# Working Through a Nanobody Interface on a BsuPI-Domain Protein

The starting design is a nanobody of 116 residues, and its target is the intracellular proteinase inhibitor BsuPI domain-containing protein from a Gemmatimonadota bacterium. Every structure and effect described here is what a structure prediction model expects, and real binding may differ.

Target sequence: MAVLSLLGFLAACAAAANGANPHSAAREGLVPSLQVNTSGNTVHFTLQISNTGSTPVPLEFTSGQSFDFAVLQAGREVWRWSADQMFTQALRSETLAPGATRSYEATWSPPAGMRGELTASGVLAASNRRVEQRAIFRLP

Starting binder sequence: QVQLVESGGGLVQPGGRLRLSCAASGFTFSSYMMQWYRQSPGTERELVAAISASGDYTDYGDSVKGRFTISRDNAKTTVYLEMNSLKPEDTATYYCSALRLIDEYWGRGTQVTVSS

Structure prediction before any mutation:
Amino acid sequence: MAVLSLLGFLAACAAAANGANPHSAAREGLVPSLQVNTSGNTVHFTLQISNTGSTPVPLEFTSGQSFDFAVLQAGREVWRWSADQMFTQALRSETLAPGATRSYEATWSPPAGMRGELTASGVLAASNRRVEQRAIFRLP
Amino acid sequence: QVQLVESGGGLVQPGGRLRLSCAASGFTFSSYMMQWYRQSPGTERELVAAISASGDYTDYGDSVKGRFTISRDNAKTTVYLEMNSLKPEDTATYYCSALRLIDEYWGRGTQVTVSS
Repeated sequence: MAVLSLLGFLAACAAAANGANPHSAAREGLVPSLQVNTSGNTVHFTLQISNTGSTPVPLEFTSGQSFDFAVLQAGREVWRWSADQMFTQALRSETLAPGATRSYEATWSPPAGMRGELTASGVLAASNRRVEQRAIFRLP
Repeated sequence: QVQLVESGGGLVQPGGRLRLSCAASGFTFSSYMMQWYRQSPGTERELVAAISASGDYTDYGDSVKGRFTISRDNAKTTVYLEMNSLKPEDTATYYCSALRLIDEYWGRGTQVTVSS
């Protein structure tokens, strides 16, 4: 019985440490959100990356590109923000402090007559922390 | 697998002309910014020209602006470098590069030699 009660008790204490484990939460965590707002002839994209953990998160970039956005219709890419951009090849490091949020924005003017359900994609272009968030939206 | 294969290099006299090609495969070419770099022995690799994924925007190194032209053909998955008014200082290995997000690909290069 000593072996079973030792393992059982340590597992119960570890469950408080592992299941809702403060140590696991402390080592993490970027939370992405992607907002899509339509207004008139334009669509506005906002990708937010929040550090909800207690430690700084380093972000490593291999170029001047920090983010990208794309729009898909029926699985086909119909727009990409970076298609009309130019980036330097320069290594960069940034740090996202605990509790901080980084925001990236772009706008898109859809082709005339485009209607219906679309999927937006927002990407953080960090080589050590690639993050993609998708959102469904509709052109009325 | 990704491949970038440069061609069109060679020996040319000063004032001459060359056209480099870089054939791409193994990735969605139309989503990538394309670039030409060059490097001579004992020097750092330097940017020669860049073209956006759409093809609508270009940029050039100061030493080649006005003499070199980058273009792309997304249907043929190929990027080009037209080199006019070549100088001995343009002698280098020329490399094709593709860049998107964290993805960076390089060709093996093609030699351009400008001498009398």

Residues are numbered sequentially along each chain. All three CDRs of the binder touch the target. In CDR1, Met33 packs against target Met86 and Gln35 hydrogen-bonds to target Gln89, as does Tyr37 from the framework. In CDR2, Ser52 and Tyr57 lie against target Asp84, Ala53 and Ser54 pair backbone to backbone with target Ala83, and Asp56 sits near Asp84, a residue of the same charge. In CDR3, Ser97 hydrogen-bonds to Gln89, Leu99 packs on Ser63, Leu101 reaches Gln65, Val123 and Ala125, and Ile102 rests on Ser127. Arg100 lies close to target Arg80, again like beside like. This design is the first parent sequence.

## Step 1: Ile51Phe and Tyr57Lys

Will Ile51Phe and Tyr57Lys, both in CDR2, let the binder engage the target more strongly? No, about as strongly, by prediction, so the parent sequence stays. Phe51 makes only the slight contact with target Met86 that Ile51 makes. Tyr57 packs on target Asp84 and Met86; Lys57 keeps Asp84, adding a hydrogen bond to its backbone, but gives up Met86. The likely reading is an even trade, a polar contact gained for a hydrophobic one lost.

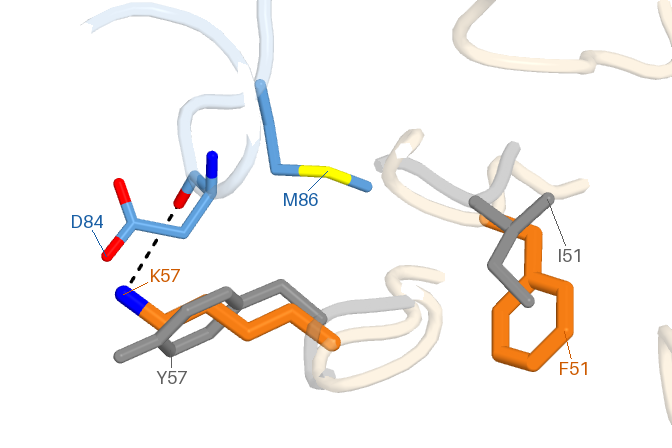
Close-up of Tyr57Lys and Ile51Phe near target Asp84 and Met86, with the old side chains gray, the new ones orange and the target's residues blue. These views use one predicted model apiece and draw its polar contacts as dashes; the description keeps to bonds found in a majority of the models.

## Step 2: Met33Gln and Ser52Thr

Tighter or looser binding after Met33Gln in CDR1 and Ser52Thr in CDR2? Tighter, the model predicts, and the pair is carried forward. Met33 only packs on target Met86. Gln33 still does, and its side chain also hydrogen-bonds to the backbone of target Phe87. Ser52 touches Asp84, while Thr52 touches both Asp84 and Met86. The added hydrogen bond and the extra methyl group may both help, but the changes arrive together and their shares can't be separated.

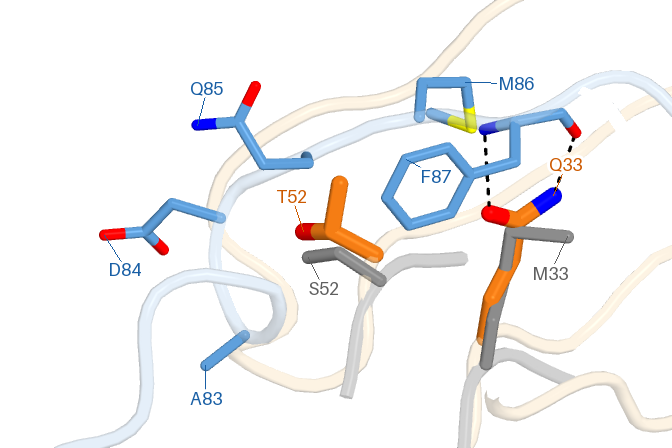
Close-up of Ser52Thr and Met33Gln beside target Ala83, Asp84, Gln85, Met86 and Phe87.

## Step 3: Asp56Arg

Would Asp56Arg, in CDR2, make the binder better? Probably, yes: predicted binding improves, and Arg56 joins the parent sequence. Asp56 sits near target Asp84, two negative charges side by side. Arg56 forms a salt bridge with that same residue. Since this is a single change, the gain belongs to it, and replacing repulsion with attraction is the probable cause.

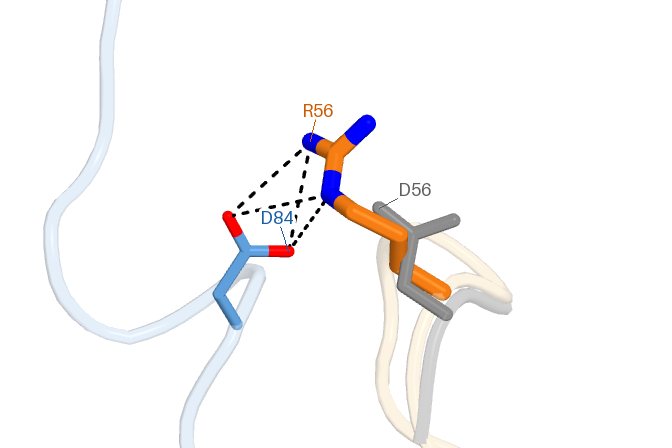
Close-up of Asp56Arg facing target Asp84.

## Step 4: Gln33Trp and Ala53Val

Could I trouble you to assess whether Gln33Trp in CDR1 and Ala53Val in CDR2 turn this binder into a better or a worse binder? A much worse binder, according to the prediction, and the parent sequence is kept. Gln33 packs on target Met86 and Phe87 and hydrogen-bonds to the Phe87 backbone; Ala53 pairs with target Ala83 through its backbone. With the changes, the model can't place either new residue reliably. Both side chains are bulkier, so crowding is a plausible cause, though which of them matters more is unknown.

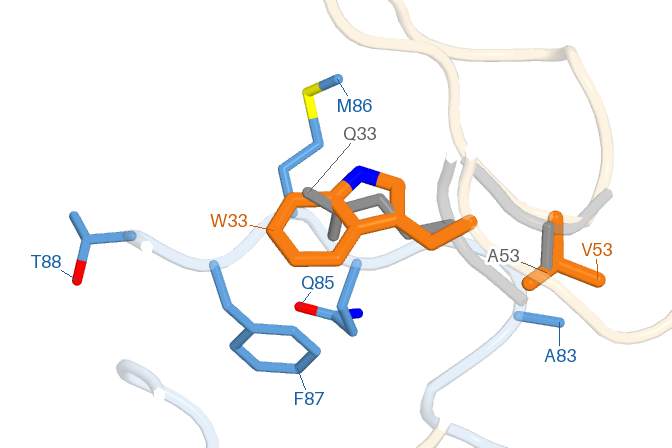
Close-up of Gln33Trp and Ala53Val near target Ala83, Gln85, Met86, Phe87 and Thr88.

## Step 5: Leu99Phe and Leu101Phe

Does the variant with Leu99Phe and Leu101Phe, both in CDR3, hold on to the target more tightly? Seemingly not; its predicted grip loosens, and both leucines stay. Leu99 packs on target Ser63, Phe87 and Gln89, and Phe99 loses the Gln89 contact. Leu101 packs on target Gln65 and hydrogen-bonds to it through its backbone; Phe101 loses both and leans on Val123 instead. The larger aromatic rings perhaps fit less well where the leucines sit, but the two changes can't be told apart.

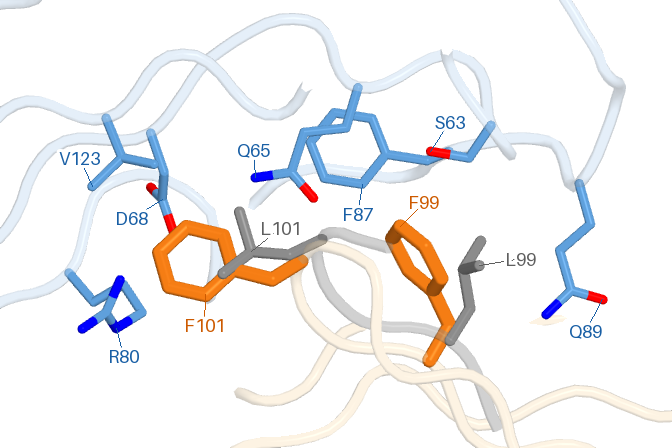
Close-up of Leu101Phe and Leu99Phe among target Ser63, Gln65, Asp68, Arg80, Phe87, Gln89 and Val123.

## Step 6: Arg100Tyr

Will Arg100Tyr, in CDR3, let the binder engage the target more strongly? Yes, more strongly, by prediction, and Tyr100 enters the parent sequence. Arg100 lies near target Arg80, positive beside positive. Tyr100 hydrogen-bonds to both Asp68 and Arg80 of the target and packs on Arg80. Neighboring Leu101 also gains packing on Val123 and Ala125. Removing a like charge while keeping a side chain that can hydrogen-bond probably accounts for the gain.

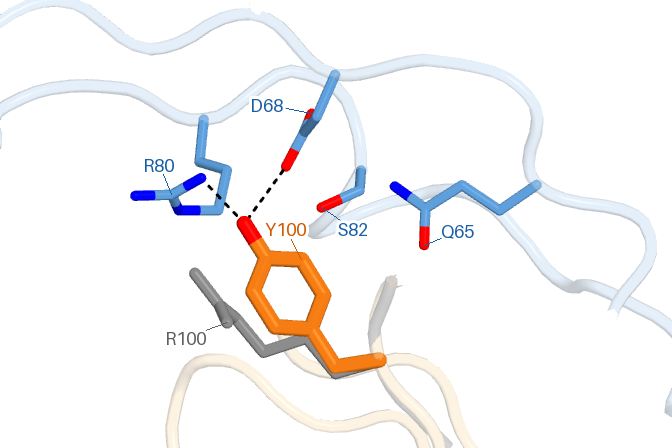
Close-up of Arg100Tyr beside target Gln65, Asp68, Arg80 and Ser82.

## Step 7: Gln33Met and Ile51Trp

Tighter or looser binding after Gln33Met in CDR1 and Ile51Trp in CDR2? Looser, and by a large margin in the prediction, so the parent sequence stands. Met33 packs on target Met86 and Phe87 but can't replace the hydrogen bond that Gln33 makes to the Phe87 backbone. Trp51 finds no stable contact, where Ile51 has only a slight one. Further off, Tyr100 loses its hydrogen bond to Asp68, and Leu101 its backbone hydrogen bond to Gln65. The bulk of Trp51 may disturb the loops, yet the pair can't be split.

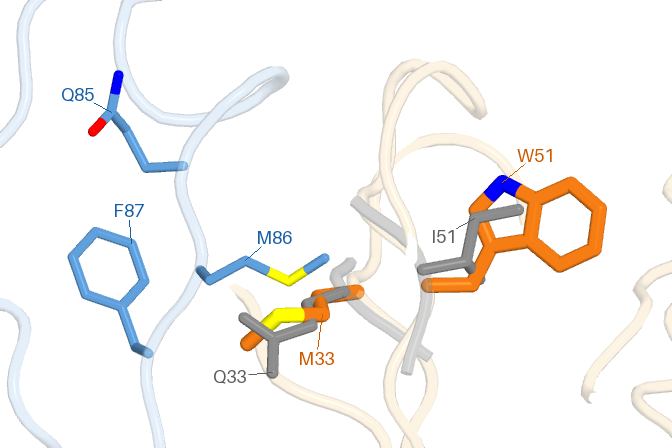
Close-up of Gln33Met and Ile51Trp near target Gln85, Met86 and Phe87.

## Step 8: Ile102Val

Would Ile102Val, in CDR3, make the binder better? Probably not; it looks unchanged in the prediction, and Ile102 is retained. Ile102 packs on target Ser127. Val102 does the same, touches Ala125 as well, and shows a backbone hydrogen bond to Thr62. The two side chains are both hydrophobic and differ by one carbon, which probably explains why so little changes.

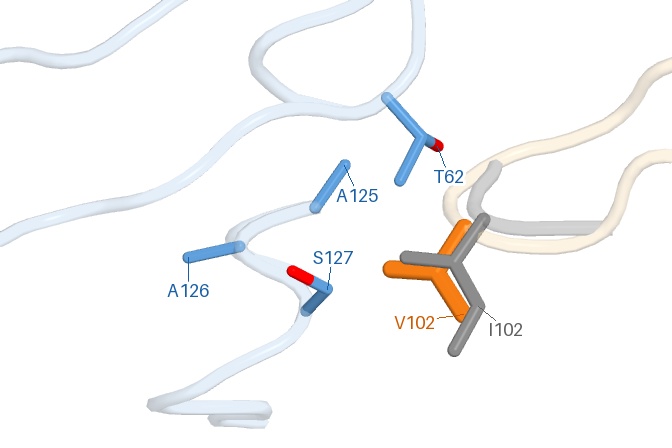
Close-up of Ile102Val by target Thr62, Ala125, Ala126 and Ser127.

## Step 9: Thr52Leu and Arg56Gly

Could I trouble you to assess whether Thr52Leu and Arg56Gly, both in CDR2, turn this binder into a better or a worse binder? A far worse binder, the model expects, and neither change is kept. Thr52 packs on target Asp84, Gln85 and Met86, and Arg56 holds Asp84 in a salt bridge. Neither replacement has a dependable predicted position. Glycine has no charge to offer Asp84, so losing the salt bridge likely contributes; how much Leu52 adds is unclear.

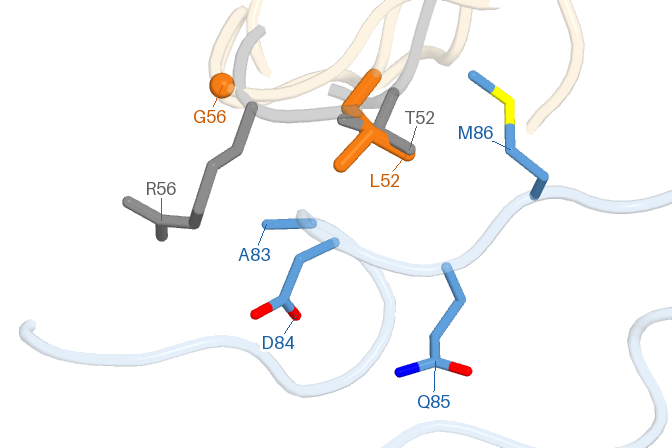
Close-up of Thr52Leu and Arg56Gly around target Ala83, Asp84, Gln85 and Met86.

## Step 10: Ser97Arg

Does the Ser97Arg variant, changed in CDR3, hold on to the target more tightly? Seemingly not; its predicted grip loosens, and Ser97 remains. Ser97 hydrogen-bonds to target Gln89. Arg97 keeps that bond and even packs on Gln89, while nearby Leu99 loses its own contact with the same residue. The contacts alone don't fully explain the decline, though the much larger side chain may be displacing Leu99.

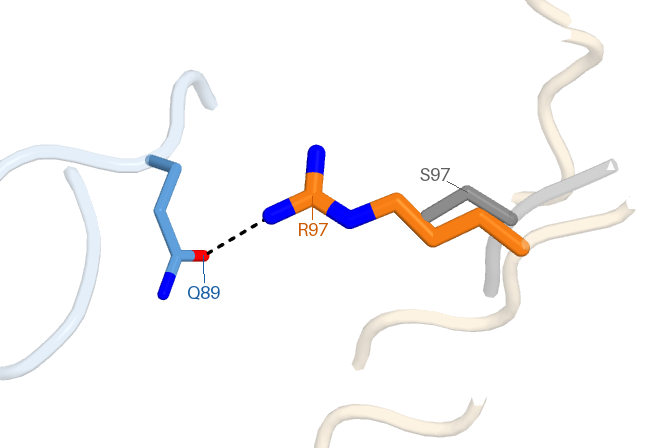
Close-up of Ser97Arg at target Gln89.

## Step 11: Ala53Pro

Will Ala53Pro, in CDR2, let the binder engage the target more strongly? No, about as strongly, by prediction, and the parent sequence is unchanged. Ala53 packs on target Ala83 and pairs with it backbone to backbone. Pro53 loses that pairing, as its backbone nitrogen carries no hydrogen, but packs on both Ser82 and Ala83. The added packing possibly offsets the lost bond.

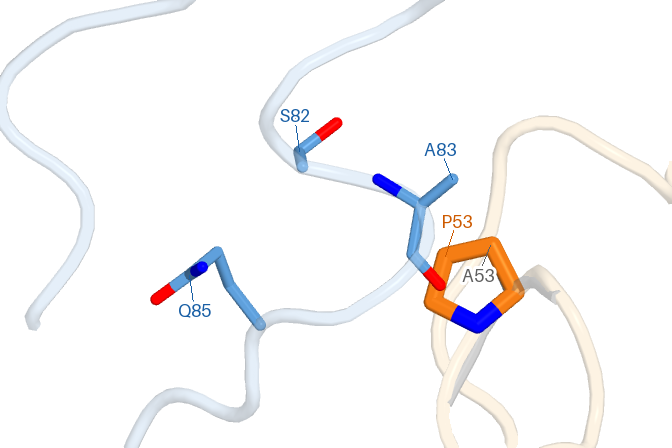
Close-up of Ala53Pro against target Ser82, Ala83 and Gln85.

## Step 12: Tyr57Asn

Tighter or looser binding after Tyr57Asn, in CDR2? Neither, really, in the model's estimate, so Tyr57 stays. Tyr57 packs on target Asp84; Asn57 instead hydrogen-bonds to the backbone of Asp84. One modest contact with the same residue replaces another, which would explain the level result.

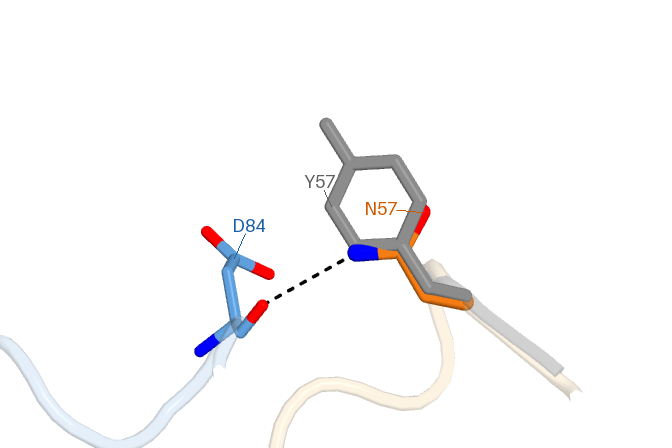
Close-up of Tyr57Asn at target Asp84.

## Step 13: Ser31Leu and Glu104Asp

Would Ser31Leu in CDR1 and Glu104Asp in CDR3 make the binder better? Probably, yes: the prediction improves, and both are carried forward. Ser31 hardly meets target Arg80, whereas Leu31 packs on it. Glu104 packs on and hydrogen-bonds to target Gln89; the shorter Asp104 keeps only the hydrogen bond. The new packing at Leu31 is the more visible gain, but the pair is tested only together, so neither change can claim the credit.

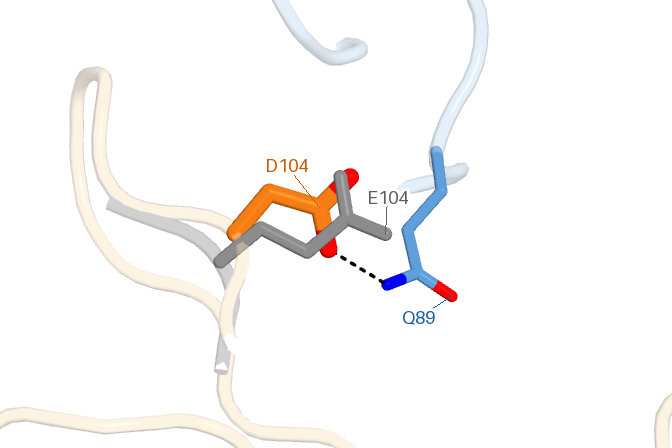
Close-up of Glu104Asp at target Gln89.

## Step 14: Tyr100Arg

Could I trouble you to assess whether Tyr100Arg, in CDR3, turns this binder into a better or a worse binder? A worse binder, by prediction, and Tyr100 is kept. Tyr100 hydrogen-bonds to target Asp68 and Arg80 and packs on Arg80. Arg100 loses all of this and again sets positive charge near Arg80, while Leu101 loses its packing on Val123. Charge repulsion is the likely culprit, consistent with the reverse change in step 6.

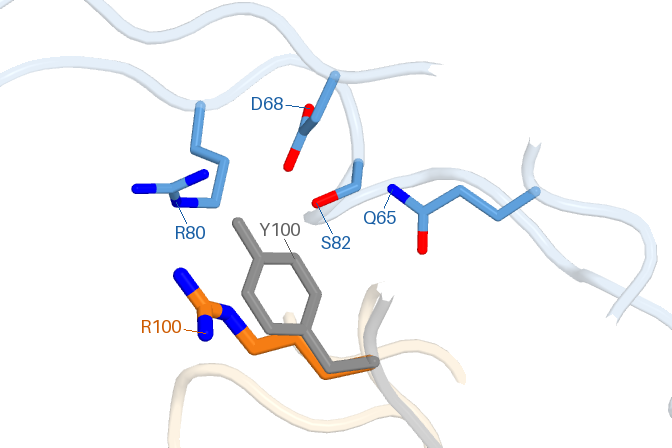
Close-up of Tyr100Arg beside target Gln65, Asp68, Arg80 and Ser82.

## Step 15: Gln33Ala

Does the Gln33Ala variant, changed in CDR1, hold on to the target more tightly? Seemingly not; its grip is predicted to loosen, and Gln33 stays. Gln33 packs on target Met86 and hydrogen-bonds to the backbone of Phe87. Ala33 does neither, making just a faint contact with Gln85. Alanine is too short and nonpolar to stand in for glutamine, which probably explains the loss.

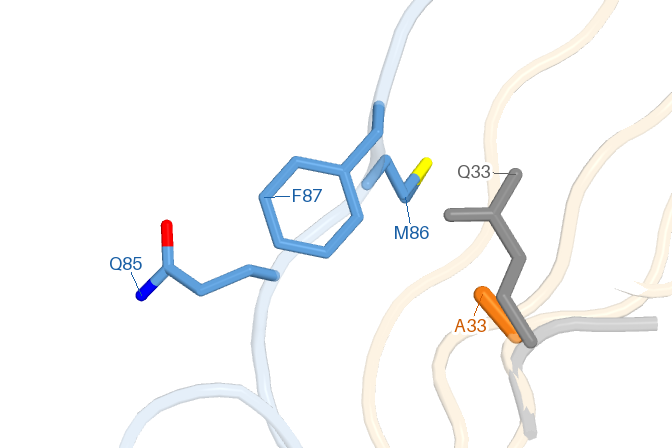
Close-up of Gln33Ala near target Gln85, Met86 and Phe87.

## Step 16: Gln35Tyr and Thr52His

Will Gln35Tyr in CDR1 and Thr52His in CDR2 let the binder engage the target more strongly? No, far less strongly, the model predicts, and the parent sequence holds. Gln35 has only a slight contact with target Gln89, while Thr52 packs on Asp84 and Met86. The model gives neither Tyr35 nor His52 a trustworthy position. Both new side chains are larger and may not fit, but the damage can't be assigned to one of them.

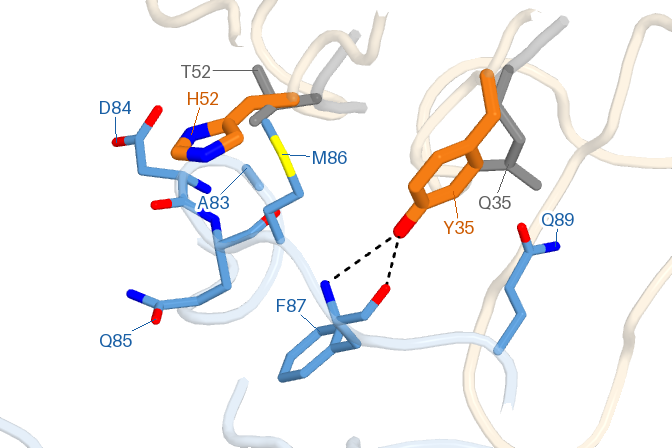
Close-up of Thr52His and Gln35Tyr among target Ala83, Asp84, Gln85, Met86, Phe87 and Gln89.

## Step 17: Ile102Val, on the newer parent

Tighter or looser binding after Ile102Val, the CDR3 change of step 8 now made on the updated parent sequence? Neither, really, by prediction, and Ile102 remains. Both residues pack on target Ser127 and make a backbone hydrogen bond to Thr62. With the contacts the same, a similar result is unsurprising.

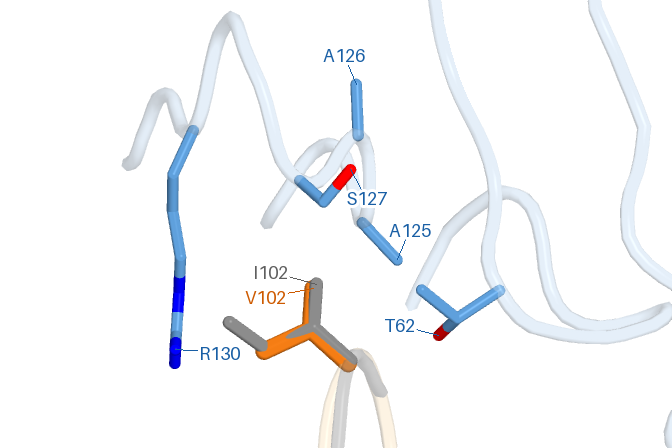
Close-up of Ile102Val by target Thr62, Ala125, Ala126, Ser127 and Arg130.

## Step 18: Ser54Asp and Leu99Trp

Would Ser54Asp in CDR2 and Leu99Trp in CDR3 make the binder better? Probably not; it looks worse in the prediction, and neither is adopted. Ser54 hydrogen-bonds through its side chain to target Asp84 and to the backbone of Ala83. Asp54 loses both bonds, though its backbone pairing with Ala83 survives. Trp99 trades target Ser63 for Thr88, and Tyr37 and Ser97 lose their contacts with Gln89. A second negative charge beside Asp84 is probably unhelpful, but the share due to Trp99 is unknown.

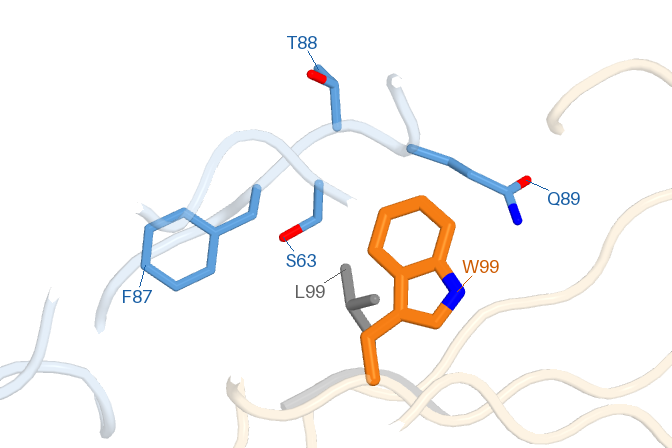
Close-up of Leu99Trp near target Ser63, Phe87, Thr88 and Gln89.

## The final design

The best design is the parent sequence left standing after step 18. It carries Ser31Leu, Met33Gln, Ser52Thr, Asp56Arg, Arg100Tyr and Glu104Asp, and is predicted to bind far better than the starting design.

Final binder sequence: QVQLVESGGGLVQPGGRLRLSCAASGFTFSLYQMQWYRQSPGTERELVAAITASGRYTDYGDSVKGRFTISRDNAKTTVYLEMNSLKPEDTATYYCSALYLIDDYWGRGTQVTVSS

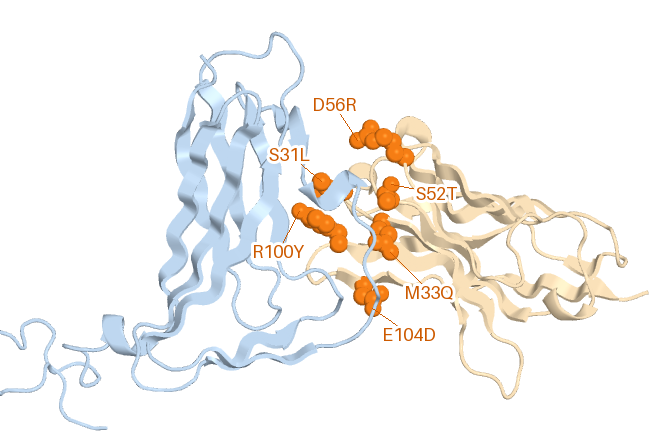
The whole final complex, target pale blue and binder pale orange, with the side chains that differ from the start as orange spheres.

## What this target wants from a binder

The predictions favor matching charge at two places. Opposite target Asp84, position 56 wants a positive side chain: arginine alone improves on aspartate. Near target Arg80, position 100 wants a neutral side chain that can hydrogen-bond, and tyrosine beats arginine in both directions.

Position 33 favors glutamine, which reaches the Phe87 backbone while packing on Met86. Alanine alone is worse; methionine and tryptophan also fare badly, but always with a partner change. Threonine suits position 52, where leucine and histidine appear only in pairs that fail, so the doubt there remains.

Small serines serve well at 97 and 54, toward Gln89 and Ala83. Arginine at 97 is worse by itself, while aspartate at 54 is tested only beside Trp99. Leucines at 99 and 101 look preferable to larger aromatics, again from paired changes. Leu31 and Asp104 help as a pair.

Other positions are forgiving: 102 accepts isoleucine or valine, 57 accepts tyrosine or asparagine, and 53 accepts alanine or proline. What to avoid, then, is like charge beside Asp84 or Arg80, the loss of Gln33's hydrogen bond and, more tentatively, added bulk in the closely packed center of the interface.